Designing an antibody against Streptococcus mutans Cas2

A loop phenylalanine, with a helix rich in positive charge nearby, marks this site on Cas2, a CRISPR-associated endoribonuclease from Streptococcus mutans serotype c. All structures and binding effects here are computed predictions, not experimental findings.

Target sequence: MRMILMFDMPTDTAEERKAYRKFRKFLLSEGFIMHQFSVYSKLLLNNSANTAMIARLKENNPKKGNITLLTVTEKQFARMIYLNGERDTSIANSDSRLVFLGEAFPDET

Starting antibody Fv: VH: QVQLVQSGAEVKKPGSSVKVSCKASGGSFSRYTSHWVRQAPGQGLEWMGGIAPLEEMIDYNQRFKGRVTITADESTSTAYMELSSLRSEDTAVYYCARAAIFLGDIEGFQYWGQGTLVTVSS VL: DIVMTQTPLSLSVTPGQPASISCRSSQSLLALFGIQKLHWYLQKPGQSPQLLIYFGSNRLSGVPDRFSGSGSGTDFTLKISRVEAEDVGVYYCMQLILLRATFGQGTKLEIK

Folding the sequences together gives this model.
Amino acid sequence: MRMILMFDMPTDTAEERKAYRKFRKFLLSEGFIMHQFSVYSKLLLNNSANTAMIARLKENNPKKGNITLLTVTEKQFARMIYLNGERDTSIANSDSRLVFLGEAFPDET
Amino acid sequence: QVQLVQSGAEVKKPGSSVKVSCKASGGSFSRYTSHWVRQAPGQGLEWMGGIAPLEEMIDYNQRFKGRVTITADESTSTAYMELSSLRSEDTAVYYCARAAIFLGDIEGFQYWGQGTLVTVSS
Amino acid sequence: DIVMTQTPLSLSVTPGQPASISCRSSQSLLALFGIQKLHWYLQKPGQSPQLLIYFGSNRLSGVPDRFSGSGSGTDFTLKISRVEAEDVGVYYCMQLILLRATFGQGTKLEIK
Repeated sequence: MRMILMFDMPTDTAEERKAYRKFRKFLLSEGFIMHQFSVYSKLLLNNSANTAMIARLKENNPKKGNITLLTVTEKQFARMIYLNGERDTSIANSDSRLVFLGEAFPDET
Repeated sequence: QVQLVQSGAEVKKPGSSVKVSCKASGGSFSRYTSHWVRQAPGQGLEWMGGIAPLEEMIDYNQRFKGRVTITADESTSTAYMELSSLRSEDTAVYYCARAAIFLGDIEGFQYWGQGTLVTVSS
Repeated sequence: DIVMTQTPLSLSVTPGQPASISCRSSQSLLALFGIQKLHWYLQKPGQSPQLLIYFGSNRLSGVPDRFSGSGSGTDFTLKISRVEAEDVGVYYCMQLILLRATFGQGTKLEIK
């Protein structure tokens, strides 16, 4: 299983930047790998590990900005389909960050 | 809108150092990575390194073997590049450039400074 | 490091004719969500580089629609459907993954 975490937090003040860095350091200490800017992933052994990780994330929630979690199987992650090889970037400046996710993949048990 | 203004041209002697500044105005400084790119006369673009101040990350082109130091000052919205142990082949135009870091933003080098000519005369 | 190879290194084009520039990377540039981490720049004579195409195929606002980018993985193409005098300069492809970037060698476009 792989958890994909995407986050965007306010960064206008020194206090906000400190909170951003604290949460990022927490993610890295929990074994998340920076996949790209604003996008982190962690390999999870099973659903129990996923549930435990969600609980720790809730406990360490900075309570500001947008934080989105998606857990997929390794098979689903490897089978991600990109029509035209693009994503819609028109949402980037909204107050809520929406990440366009594909439909449920076959064999996602 | 974001604008990048670099420090002025410099003439340096071999073995000395140069520090070029890049001040950003407009937009949030912390939401961008800052990069340094040089272009020797008649040559292509060469990436030197980049900094993500928010993530506290720095990466360098190994071709410079530790001669490059990149820093950023969030309070003044200014990035810096220092090149040490200058040689005649370091004569080039030095550009700063910026890329956004948040999902849904443009991650290419959308904003470029005007360039700073550094001349190393023997 | 990812190596970026441009072909051709030089083009001489009659105004109104098409132009095509190829860029090949030593590794796939496909990232999450179908993003191709490849960008195209034009450096006009005496100017700073300017972004034309980001993520392989997206035109930056203000770039004429005669410019188009295509490709995926390791093979990318910039096309100009009808070359104009203002298109003269050097075209660069660039990969950018996290903080690390690599430019192609550049393709000089001239008018015949």

Antibody residues carry HC or LC for the heavy or light chain and are numbered sequentially along each chain. Residues without either label belong to the target. Each round applies swaps to the current lead, the best design so far.

Round 1. HC Arg31 forms a salt bridge with Asp8, and LC Ser57 grazes Glu86. What is the binding outcome of HC Arg31Asn with LC Ser57Asn?

Prediction: A reduction, so the starting design stays. HC Asn31 only brushes Thr11, and LC Asn57 brushes Asn84. The likely cost is the salt bridge, which a short, neutral side chain cannot supply.

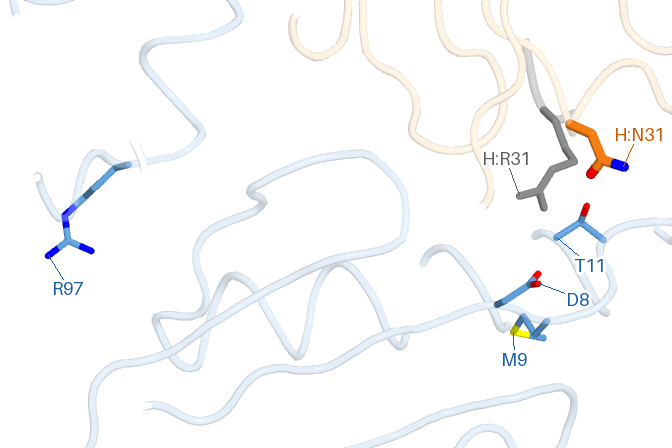
HC Arg31Asn, with the old side chain gray, the new one orange, and target Asp8, Met9 and Thr11 blue. In every panel, a dashed line is a polar contact in that particular model; the text follows the consensus of the predictions, so the two can differ.

Round 2. LC Phe33 rests against Met6, LC Ile35 grazes Gln36, and LC Leu99 meets Phe37. Following LC Phe33Trp, LC Ile35Gln and LC Leu99Val, how does binding compare?

Prediction: It is worse, and the swaps are dropped. The tryptophan adds Ile4 and Val39 and the glutamine still grazes Gln36, but the shorter valine hardly reaches Phe37. Thinner packing there, along with lost CDR-H3 contacts, may outweigh the additions.

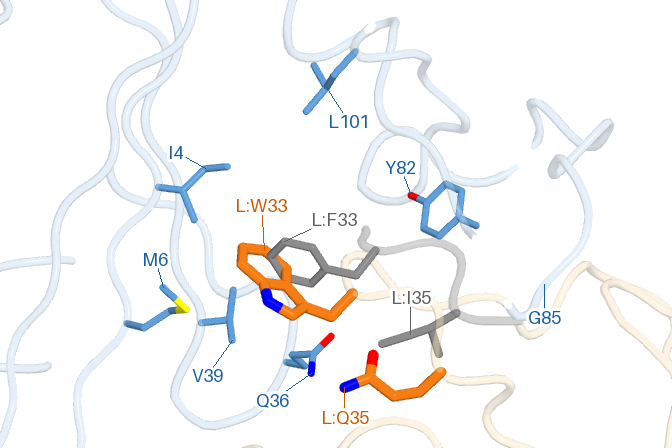
LC Phe33Trp and LC Ile35Gln with target Ile4, Met6, Gln36 and Val39.

Round 3. HC Glu55 hydrogen-bonds to Tyr20 and touches Arg24 and Phe37, HC Leu103 meets Met6 and Val39, and HC Asp105 has no lasting contact. Gain, loss or no change from HC Glu55Ala, HC Leu103Pro and HC Asp105Gly?

Prediction: Gain, and this becomes the current lead. The alanine gives up Tyr20 but keeps Phe37 and a backbone hydrogen bond to Arg24. The proline meets Ser38, and the glycine stays free. Alanine may spare the cost of burying a charge beside aromatic rings, though no swap is tested alone.

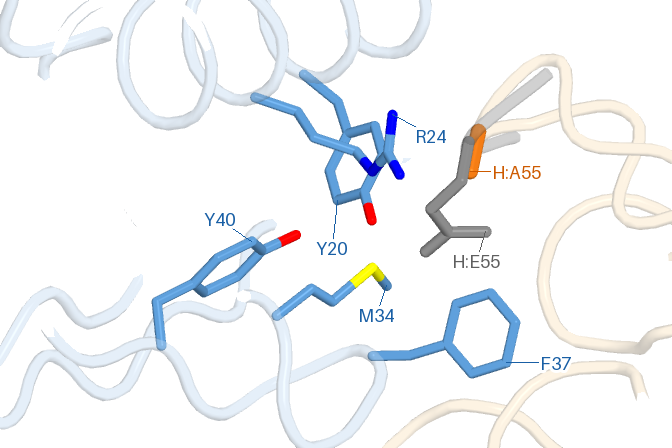
HC Glu55Ala with target Tyr20, Arg24 and Phe37.

Round 4. HC Leu54 lies against Thr11, Arg17 and Tyr20, HC Glu56 pairs with Lys25, HC Phe102 touches Asp8 and Tyr20, and HC Pro103 meets Ser38. How do HC Leu54Phe, HC Glu56Gly, HC Phe102Ile and HC Pro103Lys affect affinity?

Prediction: Affinity falls sharply, and the lead stands. The lysine pairs with Asp8, but the new phenylalanine trades Arg17 for Phe37, the glycine loses Lys25, and the isoleucine disengages. The new salt bridge apparently cannot repay those losses.

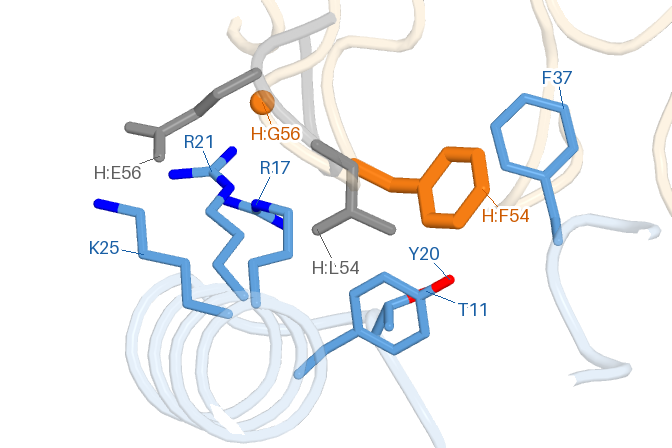
HC Leu54Phe and HC Glu56Gly with target Arg17, Tyr20 and Lys25.

Round 5. LC Lys37 leans on Gln36, LC Phe55 has no regular partner, and LC Leu98 touches Met34, Gln36 and Phe37. What comes of LC Lys37Leu, LC Phe55Asn and LC Leu98Met?

Prediction: A reduction in binding, so none is kept. The methionine retains its neighbours and the asparagine stays free, while the new leucine only skims Gln36. As the antibody shifts, CDR-L1 loses Phe77 and Val39, which may account for the drop.

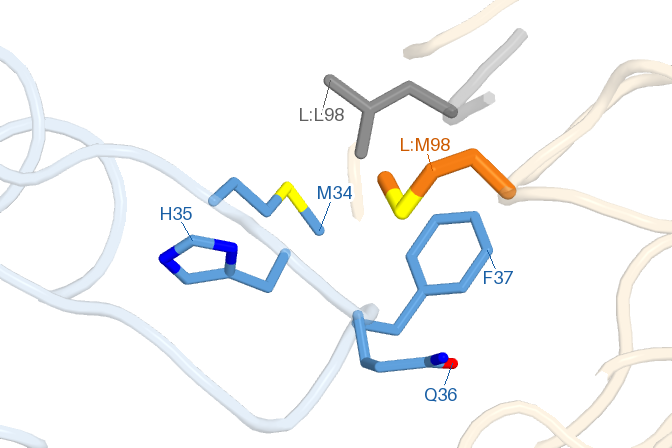
LC Leu98Met with target Met34, Gln36 and Phe37.

Round 6. HC Thr33 and HC Ile101 touch Phe37, the HC Pro53 backbone bonds to Arg21, and HC Gly104 is unengaged. After HC Thr33Ser, HC Pro53Val, HC Ile101Leu and HC Gly104Pro, how does the antibody compare with the current lead?

Prediction: It binds better, and all the swaps carry forward. The valine keeps the Arg21 bond, the leucine keeps Phe37, and neither the serine nor the new proline engages. HC Phe102 now reaches Phe37 too, suggesting a better fit around that ring, but credit belongs to the group.

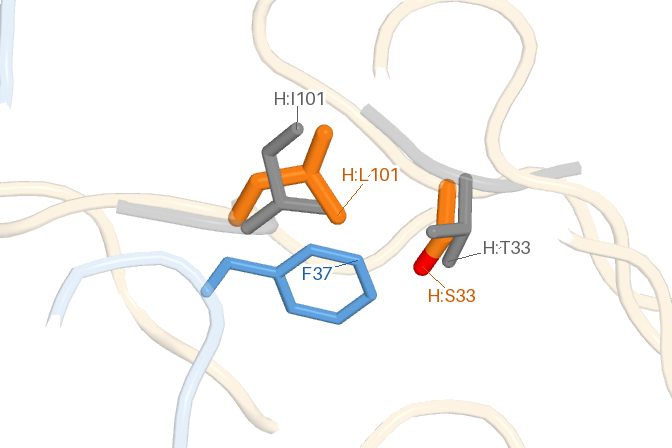
HC Ile101Leu and HC Thr33Ser with target Phe37.

Round 7. Neither LC Ile35 nor LC Gln36 consistently touches the target. Gain, loss or no change from LC Ile35Asp and LC Gln36Asn?

Prediction: Gain, giving a new lead. The aspartate remains free and the asparagine just grazes Asn84. The benefit may be indirect, since the antibody resettles and LC Leu32 gains a backbone hydrogen bond to Tyr82.

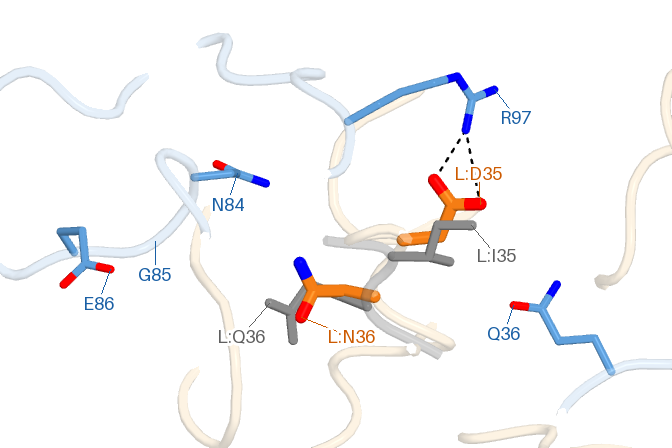
LC Ile35Asp and LC Gln36Asn with target Gln36, Asn84 and Arg97.

Round 8. HC Ala55 touches Arg24 and Phe37, and LC Phe33 covers Met6 and Val39. What is the binding outcome of HC Ala55Asp with LC Phe33Met?

Prediction: A reduction, and the lead holds. The aspartate adds a hydrogen bond to Tyr20 and a salt bridge with Arg24, while the methionine loses Met6. Stripping water from the carboxylate may cost more than its bonds return, or the lost packing may be responsible.

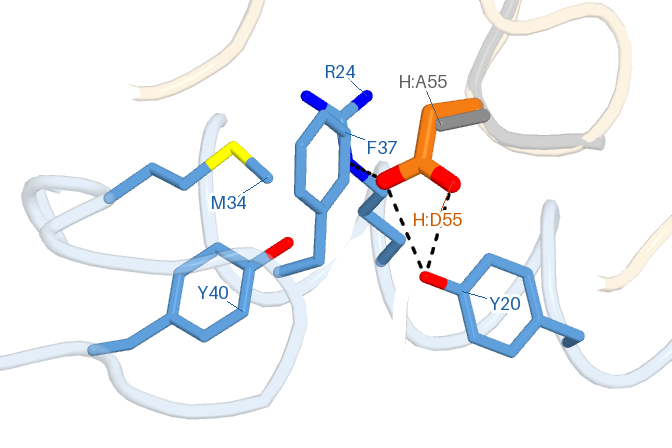
HC Ala55Asp with target Tyr20, Arg24 and Phe37.

Round 9. HC Val53 bonds to Arg21 through its backbone, and HC Glu107 skims Gln36. Following HC Val53Gln and HC Glu107Leu, how does binding compare?

Prediction: It is slightly worse, so both are dropped. The glutamine preserves the backbone bond, and the leucine finds no partner. The small cost may come from framework residue HC Glu74 losing its salt bridge with Arg21.

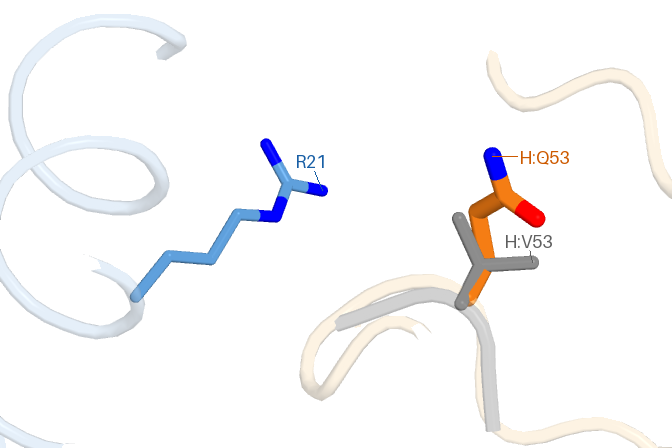
HC Val53Gln with target Arg21.

Round 10. HC Met57 spans Arg24, Met34 and Phe37, LC Phe33 covers Met6 and Val39, and LC Asn58 is unengaged. Gain, loss or no change from HC Met57Glu, LC Phe33Ile and LC Asn58Arg?

Prediction: No meaningful change, and the lead stays. The glutamate trades Met34 and Phe37 for a salt bridge with Arg24, the isoleucine trades Met6 for a backbone bond to Gln36, and the arginine brushes Gly85 and Glu86. These exchanges seem to cancel.

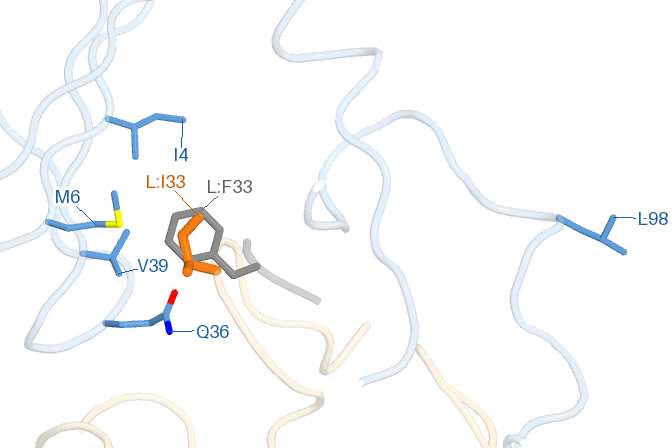
LC Phe33Ile with target Met6, Gln36 and Val39.

Round 11. HC Leu54 touches Thr11, Arg17 and Tyr20, HC Ala55 meets Arg24 and Phe37, and HC Leu101 also meets Phe37. What do HC Leu54Phe, HC Ala55Leu and HC Leu101Pro do to affinity?

Prediction: It drops steeply, and none is kept. The phenylalanine retains only Arg17, the new leucine meets Tyr20 and Phe37, and the proline keeps Phe37. HC positions 54 and 55 lose their backbone bonds to Arg21 and Arg24, suggesting that extra bulk dislodges CDR-H2.

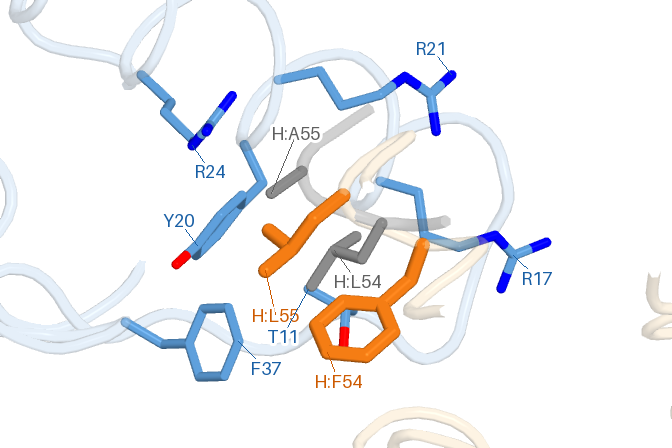
HC Ala55Leu and HC Leu54Phe with target Arg17, Tyr20, Arg24 and Phe37.

Round 12. The HC Val53 backbone bonds to Arg21, and HC Met57 lies across Arg24, Met34 and Phe37. What comes of HC Val53Phe with HC Met57Asp?

Prediction: A reduction in binding, leaving the lead unchanged. The phenylalanine merely grazes Arg21, and the aspartate pairs with Arg24 but sheds the methionine's packing. That pairing probably cannot replace both the packing and the backbone bond.

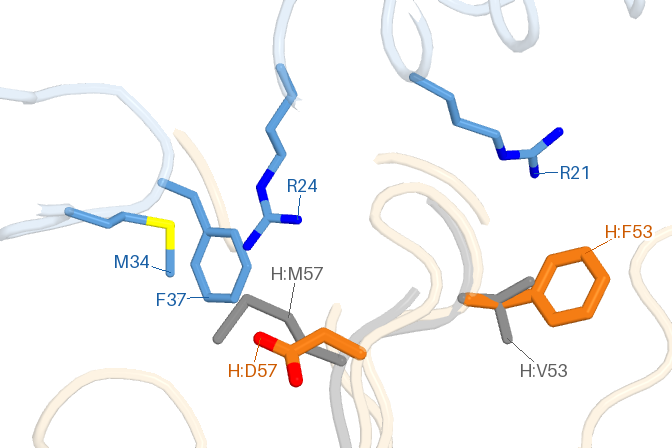
HC Met57Asp and HC Val53Phe with target Arg21, Arg24 and Met34.

Round 13. HC Arg31 bonds to Asp8, Met9 and Thr11, HC Leu54 touches Thr11, Arg17 and Tyr20, HC Glu56 pairs with Lys25, and LC Gly34 skims Tyr82. After HC Arg31Tyr, HC Leu54Met, HC Glu56Asp and LC Gly34Asn, how does binding compare?

Prediction: It is far worse, and the lead stands. The methionine preserves its contacts, and the asparagine engages target Tyr82, Arg97 and Leu98. However, the tyrosine bonds only to Thr11 and the shorter aspartate misses Lys25, so lost salt bridges are the likely cause.

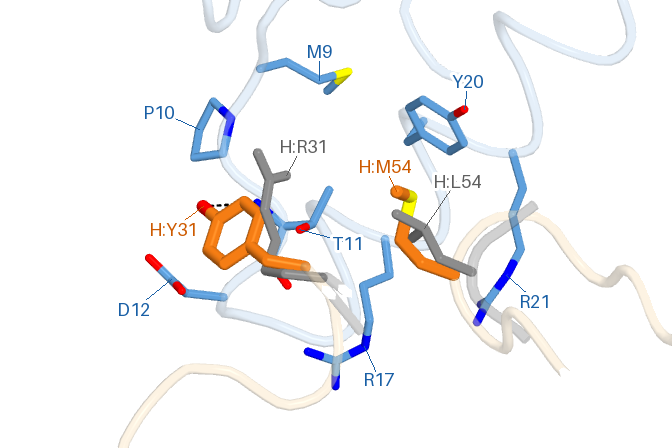
HC Leu54Met and HC Arg31Tyr with target Thr11, Arg17 and Tyr20.

Round 14. HC Ser30 hydrogen-bonds to Thr11, HC Arg31 holds Asp8, Met9 and Thr11, and HC Leu101 touches Phe37. Gain, loss or no change from HC Ser30Leu, HC Arg31Lys and HC Leu101Ile?

Prediction: A large loss, so all are dropped. The isoleucine keeps Phe37, but the new leucine, lacking a hydroxyl, leaves Thr11 for Arg17. The lysine only brushes Thr11 and Asp12. Positive charge alone seems unable to replace arginine's spread of hydrogen-bond donors.

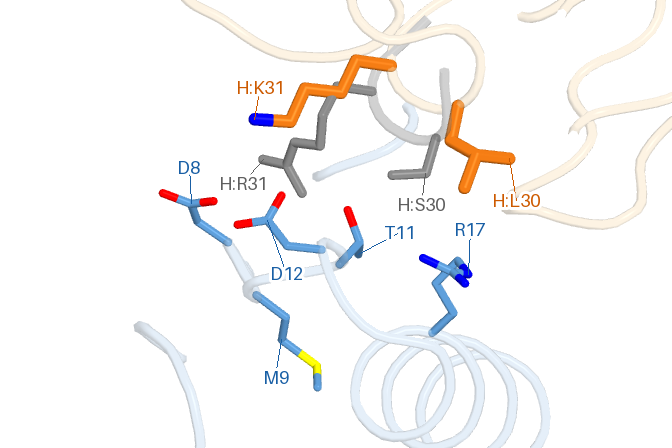
HC Arg31Lys and HC Ser30Leu with target Asp8, Thr11 and Arg17.

Round 15. HC Phe102 touches Asp8, Tyr20 and Phe37, LC Leu32 meets Phe77 and Met80, LC Lys37 skims Gln36, and LC Leu98 covers Met34, Gln36 and Phe37. How do HC Phe102Lys, LC Leu32Trp, LC Lys37Ser and LC Leu98Asn affect affinity?

Prediction: Affinity decreases greatly, and the lead holds. The tryptophan adds His35, Gln36 and Ser41, but the new lysine and serine disengage, and the asparagine only bonds to the Phe37 backbone. Losing nonpolar cover around Phe37 probably dominates.

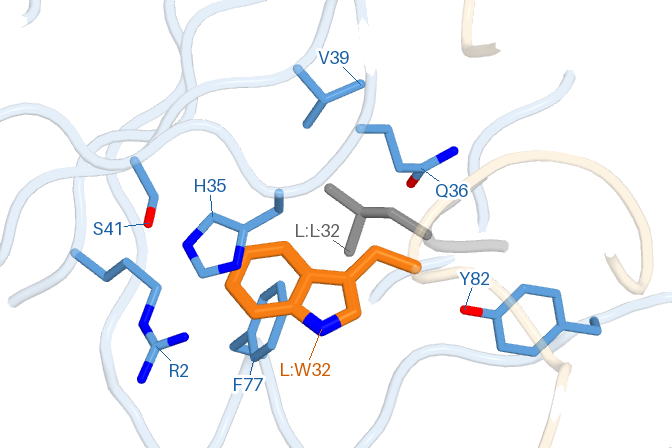
LC Leu32Trp with target His35, Ser41, Phe77 and Tyr82.

Round 16. HC Ser30 bonds to Thr11, HC Arg31 to Asp8, Met9 and Thr11, and HC Val53 to Arg21, while LC Asp35 is free. What is the binding outcome of HC Ser30Ile, HC Arg31Lys, HC Val53Leu and LC Asp35Ile?

Prediction: A large reduction, and none is kept. HC Leu53 retains the Arg21 bond and LC Ile35 makes only glancing contacts. HC Ile30 turns to Arg17 and HC Lys31 pairs with Asp12, again pointing to the broken network at Asp8 and Thr11.

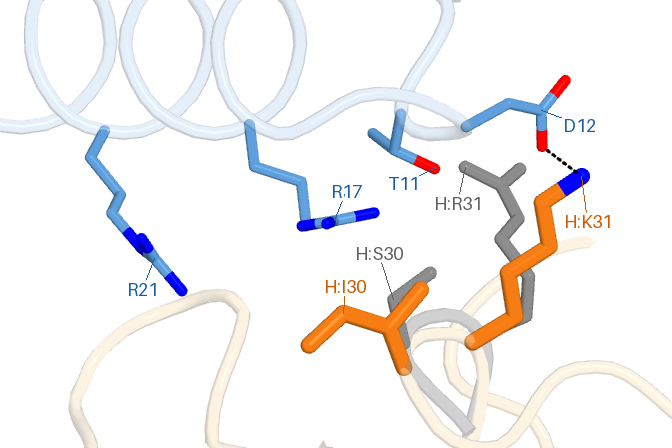
HC Arg31Lys and HC Ser30Ile with target Thr11, Asp12 and Arg17, the old antibody overlaid on the new pose.

The best design is the round 7 lead, which combines the swaps of rounds 3, 6 and 7. It is predicted to bind far better than the start, with a confidently modelled interface.

Final design: VH: QVQLVQSGAEVKKPGSSVKVSCKASGGSFSRYSSHWVRQAPGQGLEWMGGIAVLAEMIDYNQRFKGRVTITADESTSTAYMELSSLRSEDTAVYYCARAALFPPGIEGFQYWGQGTLVTVSS VL: DIVMTQTPLSLSVTPGQPASISCRSSQSLLALFGDNKLHWYLQKPGQSPQLLIYFGSNRLSGVPDRFSGSGSGTDFTLKISRVEAEDVGVYYCMQLILLRATFGQGTKLEIK

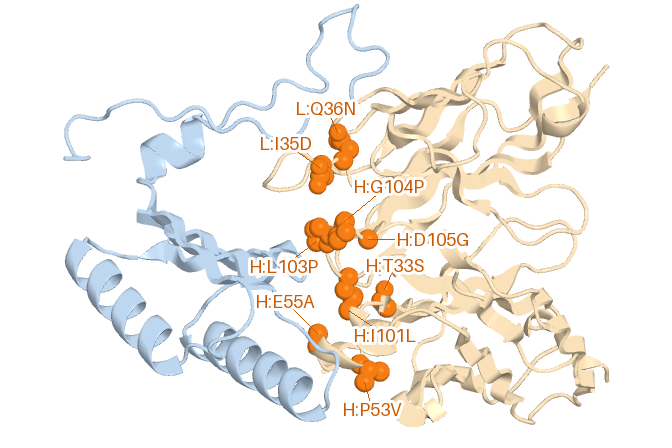
The final complex, with the target pale blue, the antibody pale orange, and side chains that differ from the start as orange spheres.

What does this target want from a binder? The predictions favor a nonpolar collar around Phe37, built from HC Ala52, HC Ala55, HC Met57, HC Leu101, HC Phe102, LC Leu98 and LC Leu99. The light chain extends this packing, with LC Leu30 on Tyr82, LC Leu32 on Phe77 and Met80, and LC Phe33 on Met6 and Val39.

They also favor specific polar partners: the HC Ser30 hydroxyl for Thr11, HC Arg31 for Asp8, and HC Glu56 and HC Glu74 for the basic helix. Along that helix, modest side chains at HC Val53, HC Leu54 and HC Ala55 go with intact backbone bonds to Arg21 and Arg24.

Although swaps always come in groups, the predictions argue against replacing HC Arg31, even with lysine, adding bulk at HC positions 53 to 55, or placing an acid at HC position 55. A new salt bridge bought at the expense of existing packing brings no predicted gain here.